# Side-chain changes in a nanobody against an anti-sigma factor antagonist

The target was an anti-sigma factor antagonist from Streptomycetaceae.

Target sequence: MDRGTVGSTNRGRLRVGVRTVGHSEVLTPAGELDHHTADLLREPLEEAIAQGRTRLVVDCSELEFCDSTGLNVLLGARLKAEEVGGTVHLVAMQPVVARVFEITGAEAVFTLHDSLDTALCD

Starting nanobody, numbered sequentially along the chain: EVQLVESGGGLVQPGGSLTLSCAASGSISDIDAVAWYRQAPGKKRELVAGIVSDLFTRYADSVKGRFTISRDNAKNSVYLQMNSLRAEDTAVYYCAVINLRSPDDIHWGQGTLVTVSS

Modelled complex:
């Protein structure tokens, strides 16, 4: 465990930091998002939506891998957020993860930002 | 080694329908995404339809409303239902599977020819 924050979980190959910035809930997955670790991101996303957070920002700057289970977590969060009028923003994807989004076509269904500052100003 | 076998191609008149099938064999324990591509003579291979899990399907604009991709996990098979076929749909259709741990290593089938001609 190299770091932790309030709301952080670290089980296996993924850690997820959670913090509130203004009207945004910022989730920072670090490591690999796959079928072993998917719940570590799914649960705080769903909790934020259930608590009425309508602007979810996933900071992908430390996300090193994402498979189809990880994509389903993000797609499911987008669907659930939209049901309550909210949004999901993805930020700073590393090239390896961006390639996965490109190949699957998933980049077309998310709001993508190059930096956290951009996602938080909007 | 993963092997993909497409079937269901053939000659059809404009306005007709075909169902393409793709059966996978070998070890495919990590299949994350499945897609259909097509390549017409003299053109680049292009995406027709893709499916990632049960939540996300994608279609080329030229086939939206006419084609439907589906997946039968119990049969390890993927289908492309093609309706209202047009001459411009004439192409060799390829099934592709993608393991997202190796996303540049796309596994292609041999292709099945669809000809739409009056």
């Amino acid at each position: 465990m190299d770091r932790g924050t309030v709301g952080s979980t670290n089980r296996g190959r993924l850690r997820v930091g959670v913090r509130t910035v203004g009207h945004s809930e910022v989730l920072t997955p670090a490591g690999e998002l796959d079928h072993h670790t998917a719940d570590l991101l799914r649960e705080p996303l769903e909790e934020a939506i259930a608590q009425g957070r309508t602007r979810l920002v996933v900071d992908c700057s430390e996300l090193e891998f994402c498979d189809s289970t990880g994509l389903n977590v993000l797609l499911g969060a987008r669907l659930k957020a939209e049901e309550v009028g909210g949004t999901v923003h993805l930020v700073a994807m590393q090239p390896v993860v961006a390639r996965v989004f490109e190949i699957t076509g998933a980049e077309a269904v998310f709001t993508l930002h190059d930096s956290l500052d951009t996602a938080l100003c909007d | 080694e993963v092997q993909l076998v497409e079937s269901g191609g053939g000659l059809v008149q404009p306005g007709g329908s075909l169902t393409l099938s793709c059966a996978a064999s070998g070890s495919i324990s990590d299949i994350d995404a499945v897609a259909w591509y097509r390549q017409a003579p003299g053109k680049k291979r292009e995406l027709v339809a893709g499916i990632v899990s049960d939540l996300f399907t994608r279609y080329a604009d030229s086939v939206k409303g006419r084609f439907t991709i589906s997946r039968d996990n119990a049969k390890n098979s993927v289908y492309l239902q093609m309706n209202s076929l047009r001459a411009e749909d004439t192409a060799v259709y390829y099934c592709a599977v993608i393991n997202l741990r190796s996303p540049d290593d796309i596994h292609w089938g041999q292709g099945t020819l669809v000809t739409v001609s009056s």

All structures and changes in binding described here were predicted by computation, and none was measured.

1. The first variant, D54G/I98F, altered CDR2 and CDR3 of the starting nanobody. D54 had no steady partner on the target, while I98 lay against target I103. The pair was computed to be unfavorable, and the starting design remained the baseline. No reliable binding pose emerged, so there were no contacts to explain the result. Either added flexibility at the glycine or the fit of the phenyl ring could have been responsible.

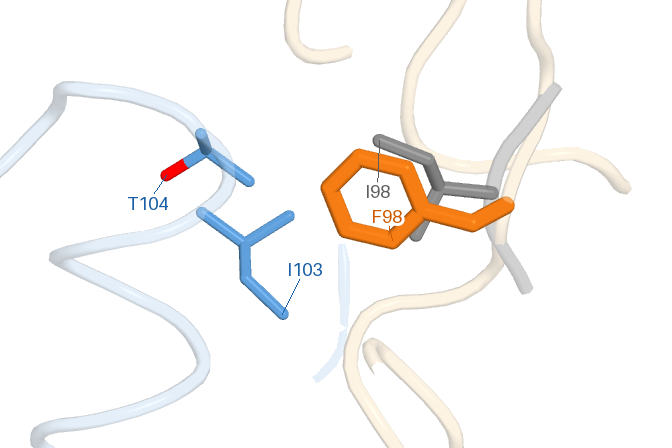
The I98F change, overlaid on the earlier pose beside target I103 and T104, with the old side chain gray, the new one orange and target residues blue. Here and below, any dashes link polar atoms that lie close in one sampled model; the text counts only contacts that most of the models share.

2. V52I added one carbon to a CDR2 side chain that had touched target S68 and T104. The variant was predicted to bind more tightly and became the baseline. The pose shifted, and I52 settled among target L71, L75, V100, F101 and T104. Binder Y37 gained a hydrogen bond to the backbone of target I103, while binder I98 and L100 reached target V100 and L71, respectively. Binder R101 lost its salt bridges to target E32 and D34, and binder P103 left target I103. Better burial in a hydrophobic patch apparently outweighed those losses.

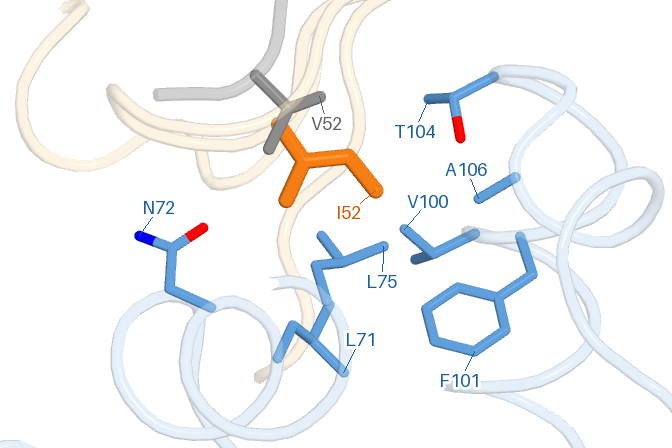
V52I among target L71, L75, V100, F101 and T104.

3. F56V/L100R replaced two hydrophobic residues. F56 in CDR2 had covered target L75, A106 and V109, and L100 in CDR3 had met target D67, L71, V96 and V100. The combination was predicted to be damaging and was set aside. V56 made no lasting contact, and R100 only grazed target F65 and D67, although binder T57 gained a hydrogen bond to the backbone of target T104. Lost nonpolar packing was the likely cause, but the cost could not be divided between the two sites.

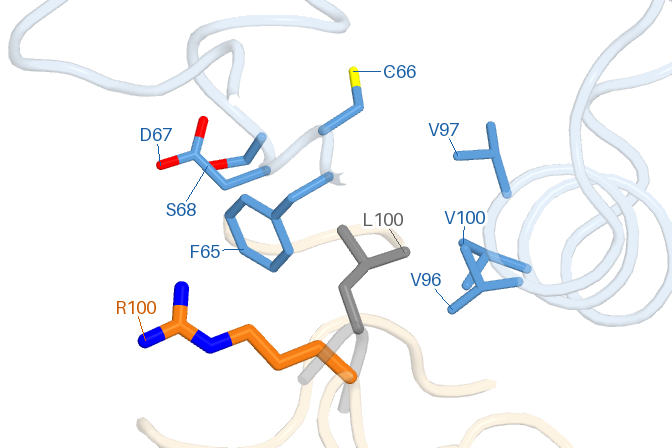
L100R near target F65, D67, V96 and V100.

4. R58W put an indole ring in place of a CDR2 arginine that had rested on target G105. This change was computed to be strongly unfavorable and was not kept. The variant could not be placed on the target with confidence. Possibly a flexible, charged side chain could lie along this target loop in a way that a broad, rigid ring could not.

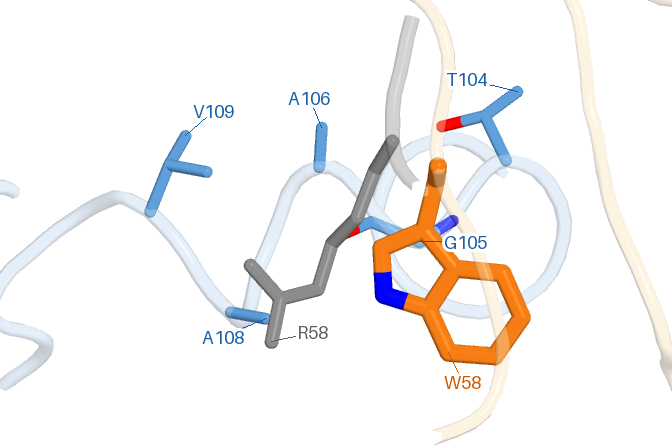
R58W beside target T104, G105, A106, A108 and V109.

5. L55S/I98W shortened one side chain and enlarged another. L55 in CDR2 had leaned on target N72, and I98 in CDR3 on target V100 and I103. The variant was predicted to bind much more weakly, so the baseline stood. No dependable complex was obtained. Loss of the leucine's packing, a poor fit for tryptophan, or both could have accounted for the result.

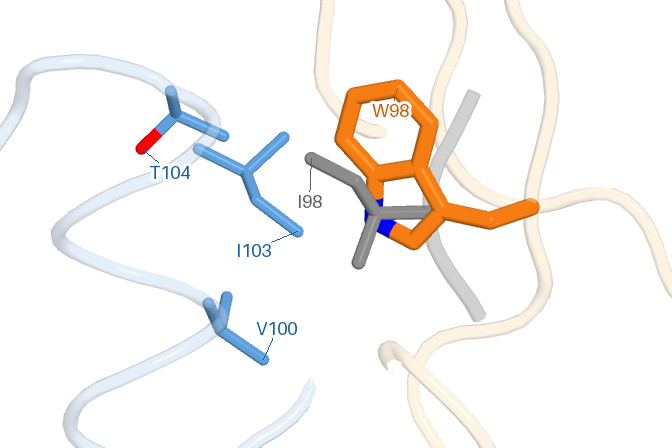
I98W with target V100, I103 and T104.

6. I52T introduced a smaller, polar residue at the CDR2 position that contacted target L71, L75, V100, F101 and T104. It was predicted to be severely damaging, and isoleucine was retained. With no well-defined pose, the explanation rested on chemistry. Threonine shares the branching of valine and isoleucine but carries a hydroxyl group, which would probably have had to shed water in largely nonpolar surroundings.

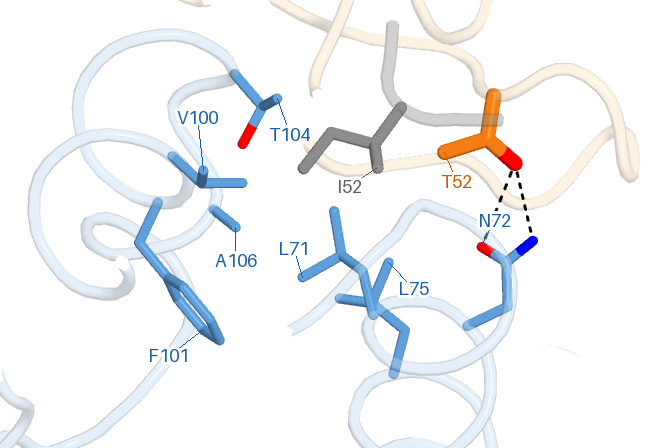
I52T amid target L71, L75, V100, F101 and T104.

7. F56Y added a hydroxyl group to the CDR2 ring that lay over target L75, A106 and V109. The change was predicted to be tolerated, with no clear gain, and the baseline kept phenylalanine. Y56 still touched target L75 and A106 and formed a hydrogen bond to the backbone of target G105, but it no longer reached V109. The new bond and the lost packing may have roughly cancelled.

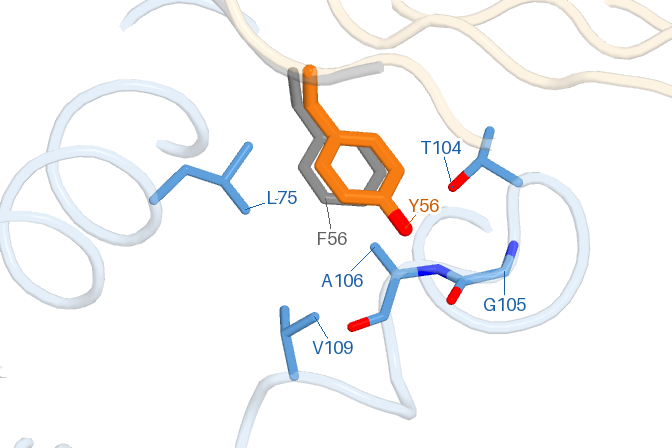
F56Y next to target L75, G105, A106 and V109.

8. D32H/F56Y combined the same tyrosine with a change in CDR1. Binder D32 had touched target S68, and F56 had contacted target L75, A106 and V109. This variant was predicted to bind more weakly and was dropped. H32 found no steady partner, and Y56 held only target L75. Binder I98, L100 and I106 lost contacts with target V100, L71 and R99, respectively, although new polar contacts appeared, including a salt bridge from binder R101 to target E32. Since F56Y alone had been neutral, the histidine, by itself or together with the tyrosine, probably loosened the packing.

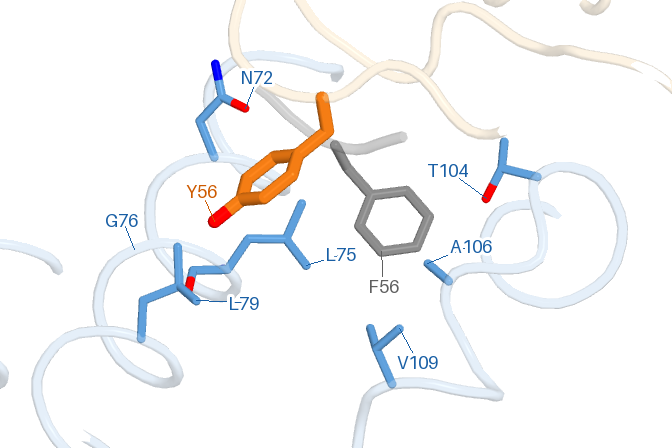
F56Y in the double variant, with target N72, L75, L79, A106 and V109.

9. L55G removed the CDR2 side chain that had rested against target N72. The computed effect was highly unfavorable, and leucine stayed. No trustworthy pose was found. Glycine offers almost no packing surface and allows the backbone more freedom, so the change may have both removed a contact and unsettled the loop carrying binder I52 and F56.

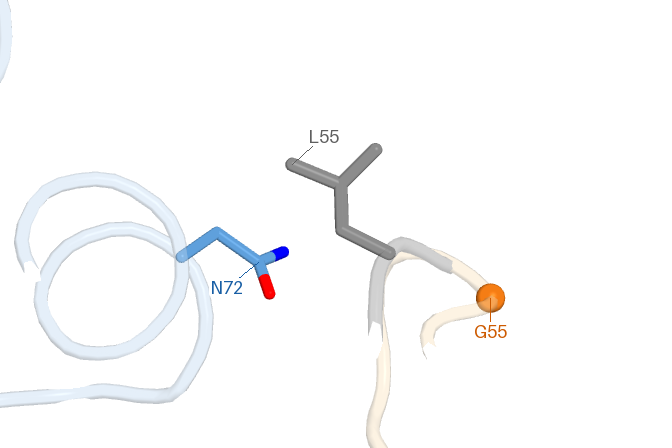
L55G superimposed on the earlier pose, beside target N72.

10. R101L exchanged a charged CDR3 residue, which had lain against target F65, for a shorter aliphatic one. Much weaker binding was predicted, and the change was discarded. The variant had no reliably defined position on the target. Although the arginine formed no salt bridge in this baseline, it had paired with target E32 and D34 in the starting design, so its charge or reach near that acidic patch may still have mattered.

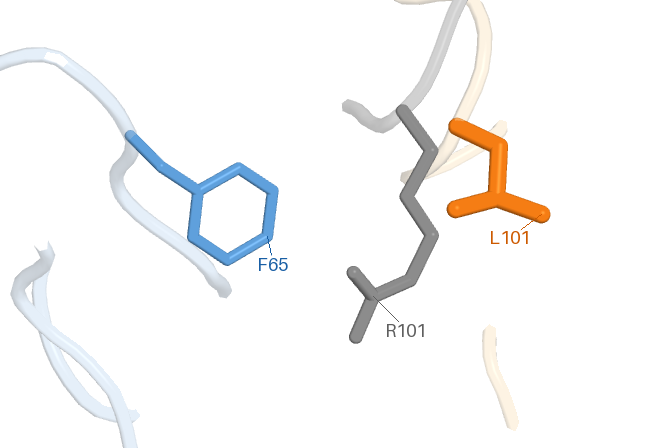
R101L laid onto the earlier pose, with target F65.

11. A35W greatly enlarged a CDR1 residue whose methyl group had touched target I103. It was computed to be unfavorable and was not carried forward. W35 still met target I103 but acquired no other partner, while binder I98, L100 and I106 lost their respective contacts with target V100, L71 and R99. The indole probably acted as a wedge that held CDR3 off the target helix.

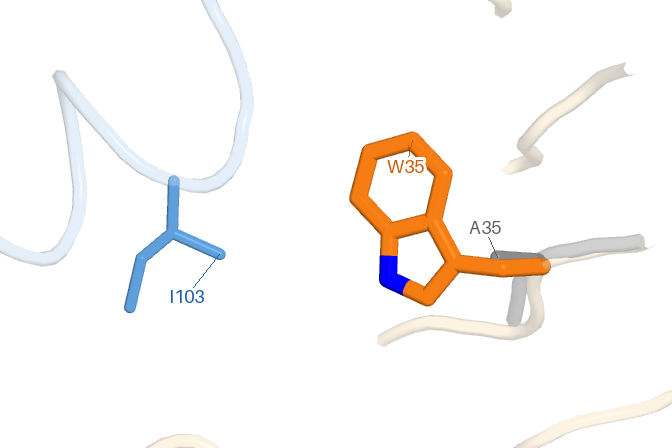
A35W beside target I103, with the earlier binder overlaid on the new pose.

12. D32K reversed the charge of the CDR1 residue that touched target S68. The reversal was predicted to be tolerated, with binding about the same, and aspartate remained in the baseline. K32 kept the contact with target S68. Binder F56 and R58 picked up target T104 and A108, respectively, while binder R101 left target F65. The sign of the charge at this position thus appeared to matter little.

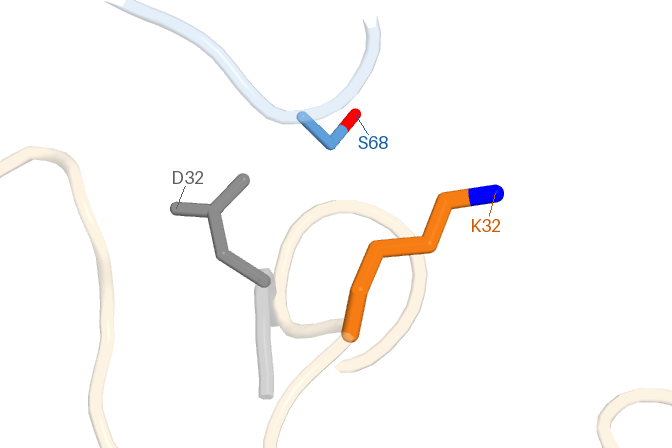
D32K next to target S68.

13. I98Y placed a phenolic ring at the CDR3 position that had contacted target V100 and I103. The change was predicted to be advantageous and joined V52I in the baseline. Y98 lay against target R99 and V100, and binder A33 also reached target V100, while binder D32 lost its contact with target S68. The ring may have suited the long aliphatic stem of the target arginine. The site could evidently accept an aromatic residue, although phenylalanine and tryptophan had been tried only alongside other changes and could not be judged separately.

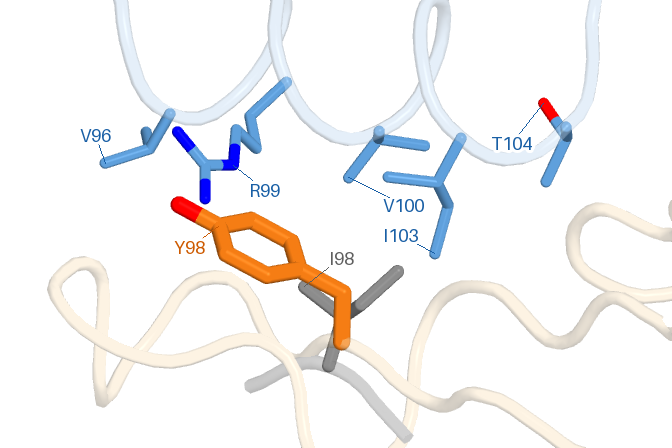
I98Y alongside target V96, R99, V100, I103 and T104.

14. I52T/Y98A reduced two side chains at once. I52 in CDR2 had contacted target L71, L75, V100, F101 and T104, and Y98 in CDR3 had met target R99 and V100. The variant was predicted to bind far more weakly, leaving the baseline unchanged. T52 retained only target L71 and A98 only target V100, and a new hydrogen bond from binder D54 to target N72 did not compensate. Loss of buried surface was the likely reason, consistent with the earlier result for I52T alone. The alanine's own contribution was unresolved.

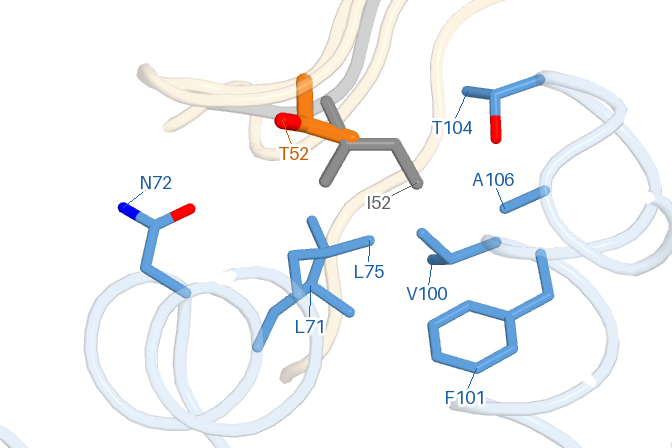
I52T in the double variant, with target L71, L75, V100, F101 and T104.

15. R101F set an aromatic ring where the CDR3 arginine had touched target F65. It was predicted to be very damaging, and arginine was kept. No credible pose was available to show why. With leucine and phenylalanine giving similar outcomes, nonpolar contact alone seemed unable to replace the arginine's charged, hydrogen-bonding tip.

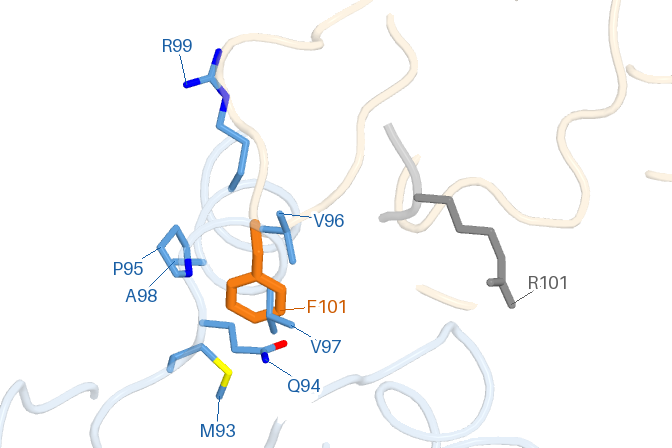
R101F overlaid on the earlier pose, with target residues M93 through R99.

16. A33F/L100F introduced phenyl rings into CDR1 and CDR3. A33 had touched target V100, and L100 had contacted target D67, L71, V96 and V100. The pair was computed to be strongly favorable and became the baseline. In a shifted pose, F33 lay on target I103 and T104, while F100 spanned target F65, D67, V100 and T104. Binder D32 regained target S68 and hydrogen-bonded to its backbone, though it also came near the like charge of target D67. Binder Y37 lost its hydrogen bond to target I103, and binder I52 and Y98 left target V100 and R99, respectively. The rings probably covered the surface around target T104 more fully, but neither was tested alone.

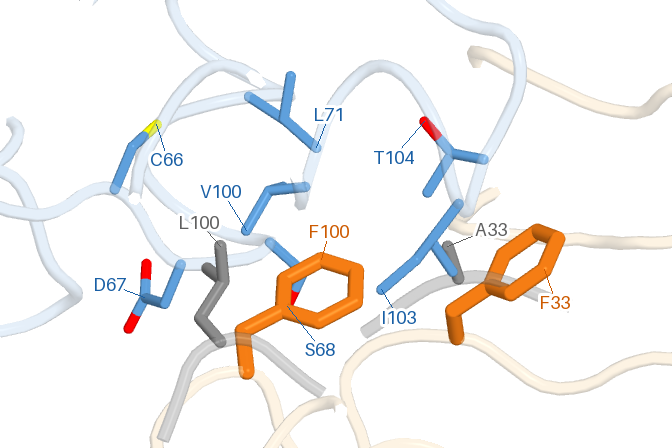
A33F and L100F with target D67, S68, L71, V100, I103 and T104.

The best design was A33F/V52I/I98Y/L100F. It was predicted to bind far more tightly than the starting nanobody, and its interface was modelled with confidence.

Final sequence: EVQLVESGGGLVQPGGSLTLSCAASGSISDIDFVAWYRQAPGKKRELVAGIISDLFTRYADSVKGRFTISRDNAKNSVYLQMNSLRAEDTAVYYCAVYNFRSPDDIHWGQGTLVTVSS

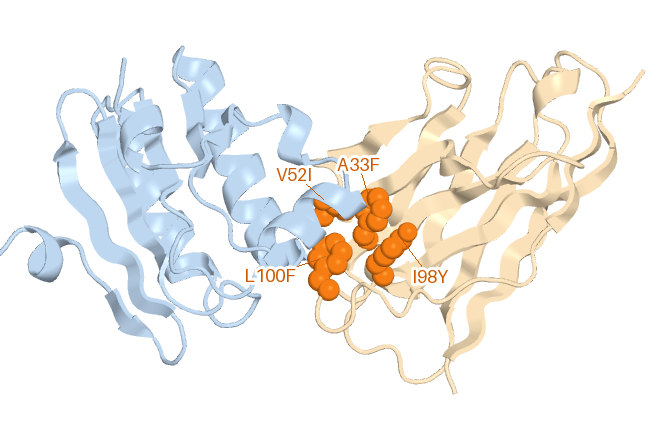
The whole final complex, with the target pale blue, the binder pale orange and the side chains that differ from the start shown as orange spheres.

Taken together, the predictions favored hydrophobic coverage of two helical stretches of the target, one bearing S68, L71, N72 and L75 and the other R99, V100, I103 and T104. Binder position 52 did best with isoleucine, which ended against target S68 and T104. Phenylalanines at binder positions 33 and 100 were favored as a pair, and tyrosine was favored at 98, where it finally rested on target I103. Binder L55 covered target N72 and L75, and position 56 accepted either phenylalanine or tyrosine over target L75 and A106.

Around this core, the predictions favored keeping arginine at binder position 101, which in the final complex touched target F65 and formed salt bridges with target E32 and D34, despite the nearby like charge of target R13. Binder S53 hydrogen-bonded to target N72 and binder D104 paired with target R99, although neither position was varied. Binder D32 hydrogen-bonded to target S68, but lysine had been tolerated there in an earlier baseline.

The predictions argued against threonine at binder position 52, glycine at 55, nonpolar replacements at 101, and tryptophan at 35 or 58. They also disfavored F56V/L100R and D32H/F56Y, in which new polar contacts came with lost packing. On this target, well-fitted nonpolar contact appeared to count for more than an extra hydrogen bond.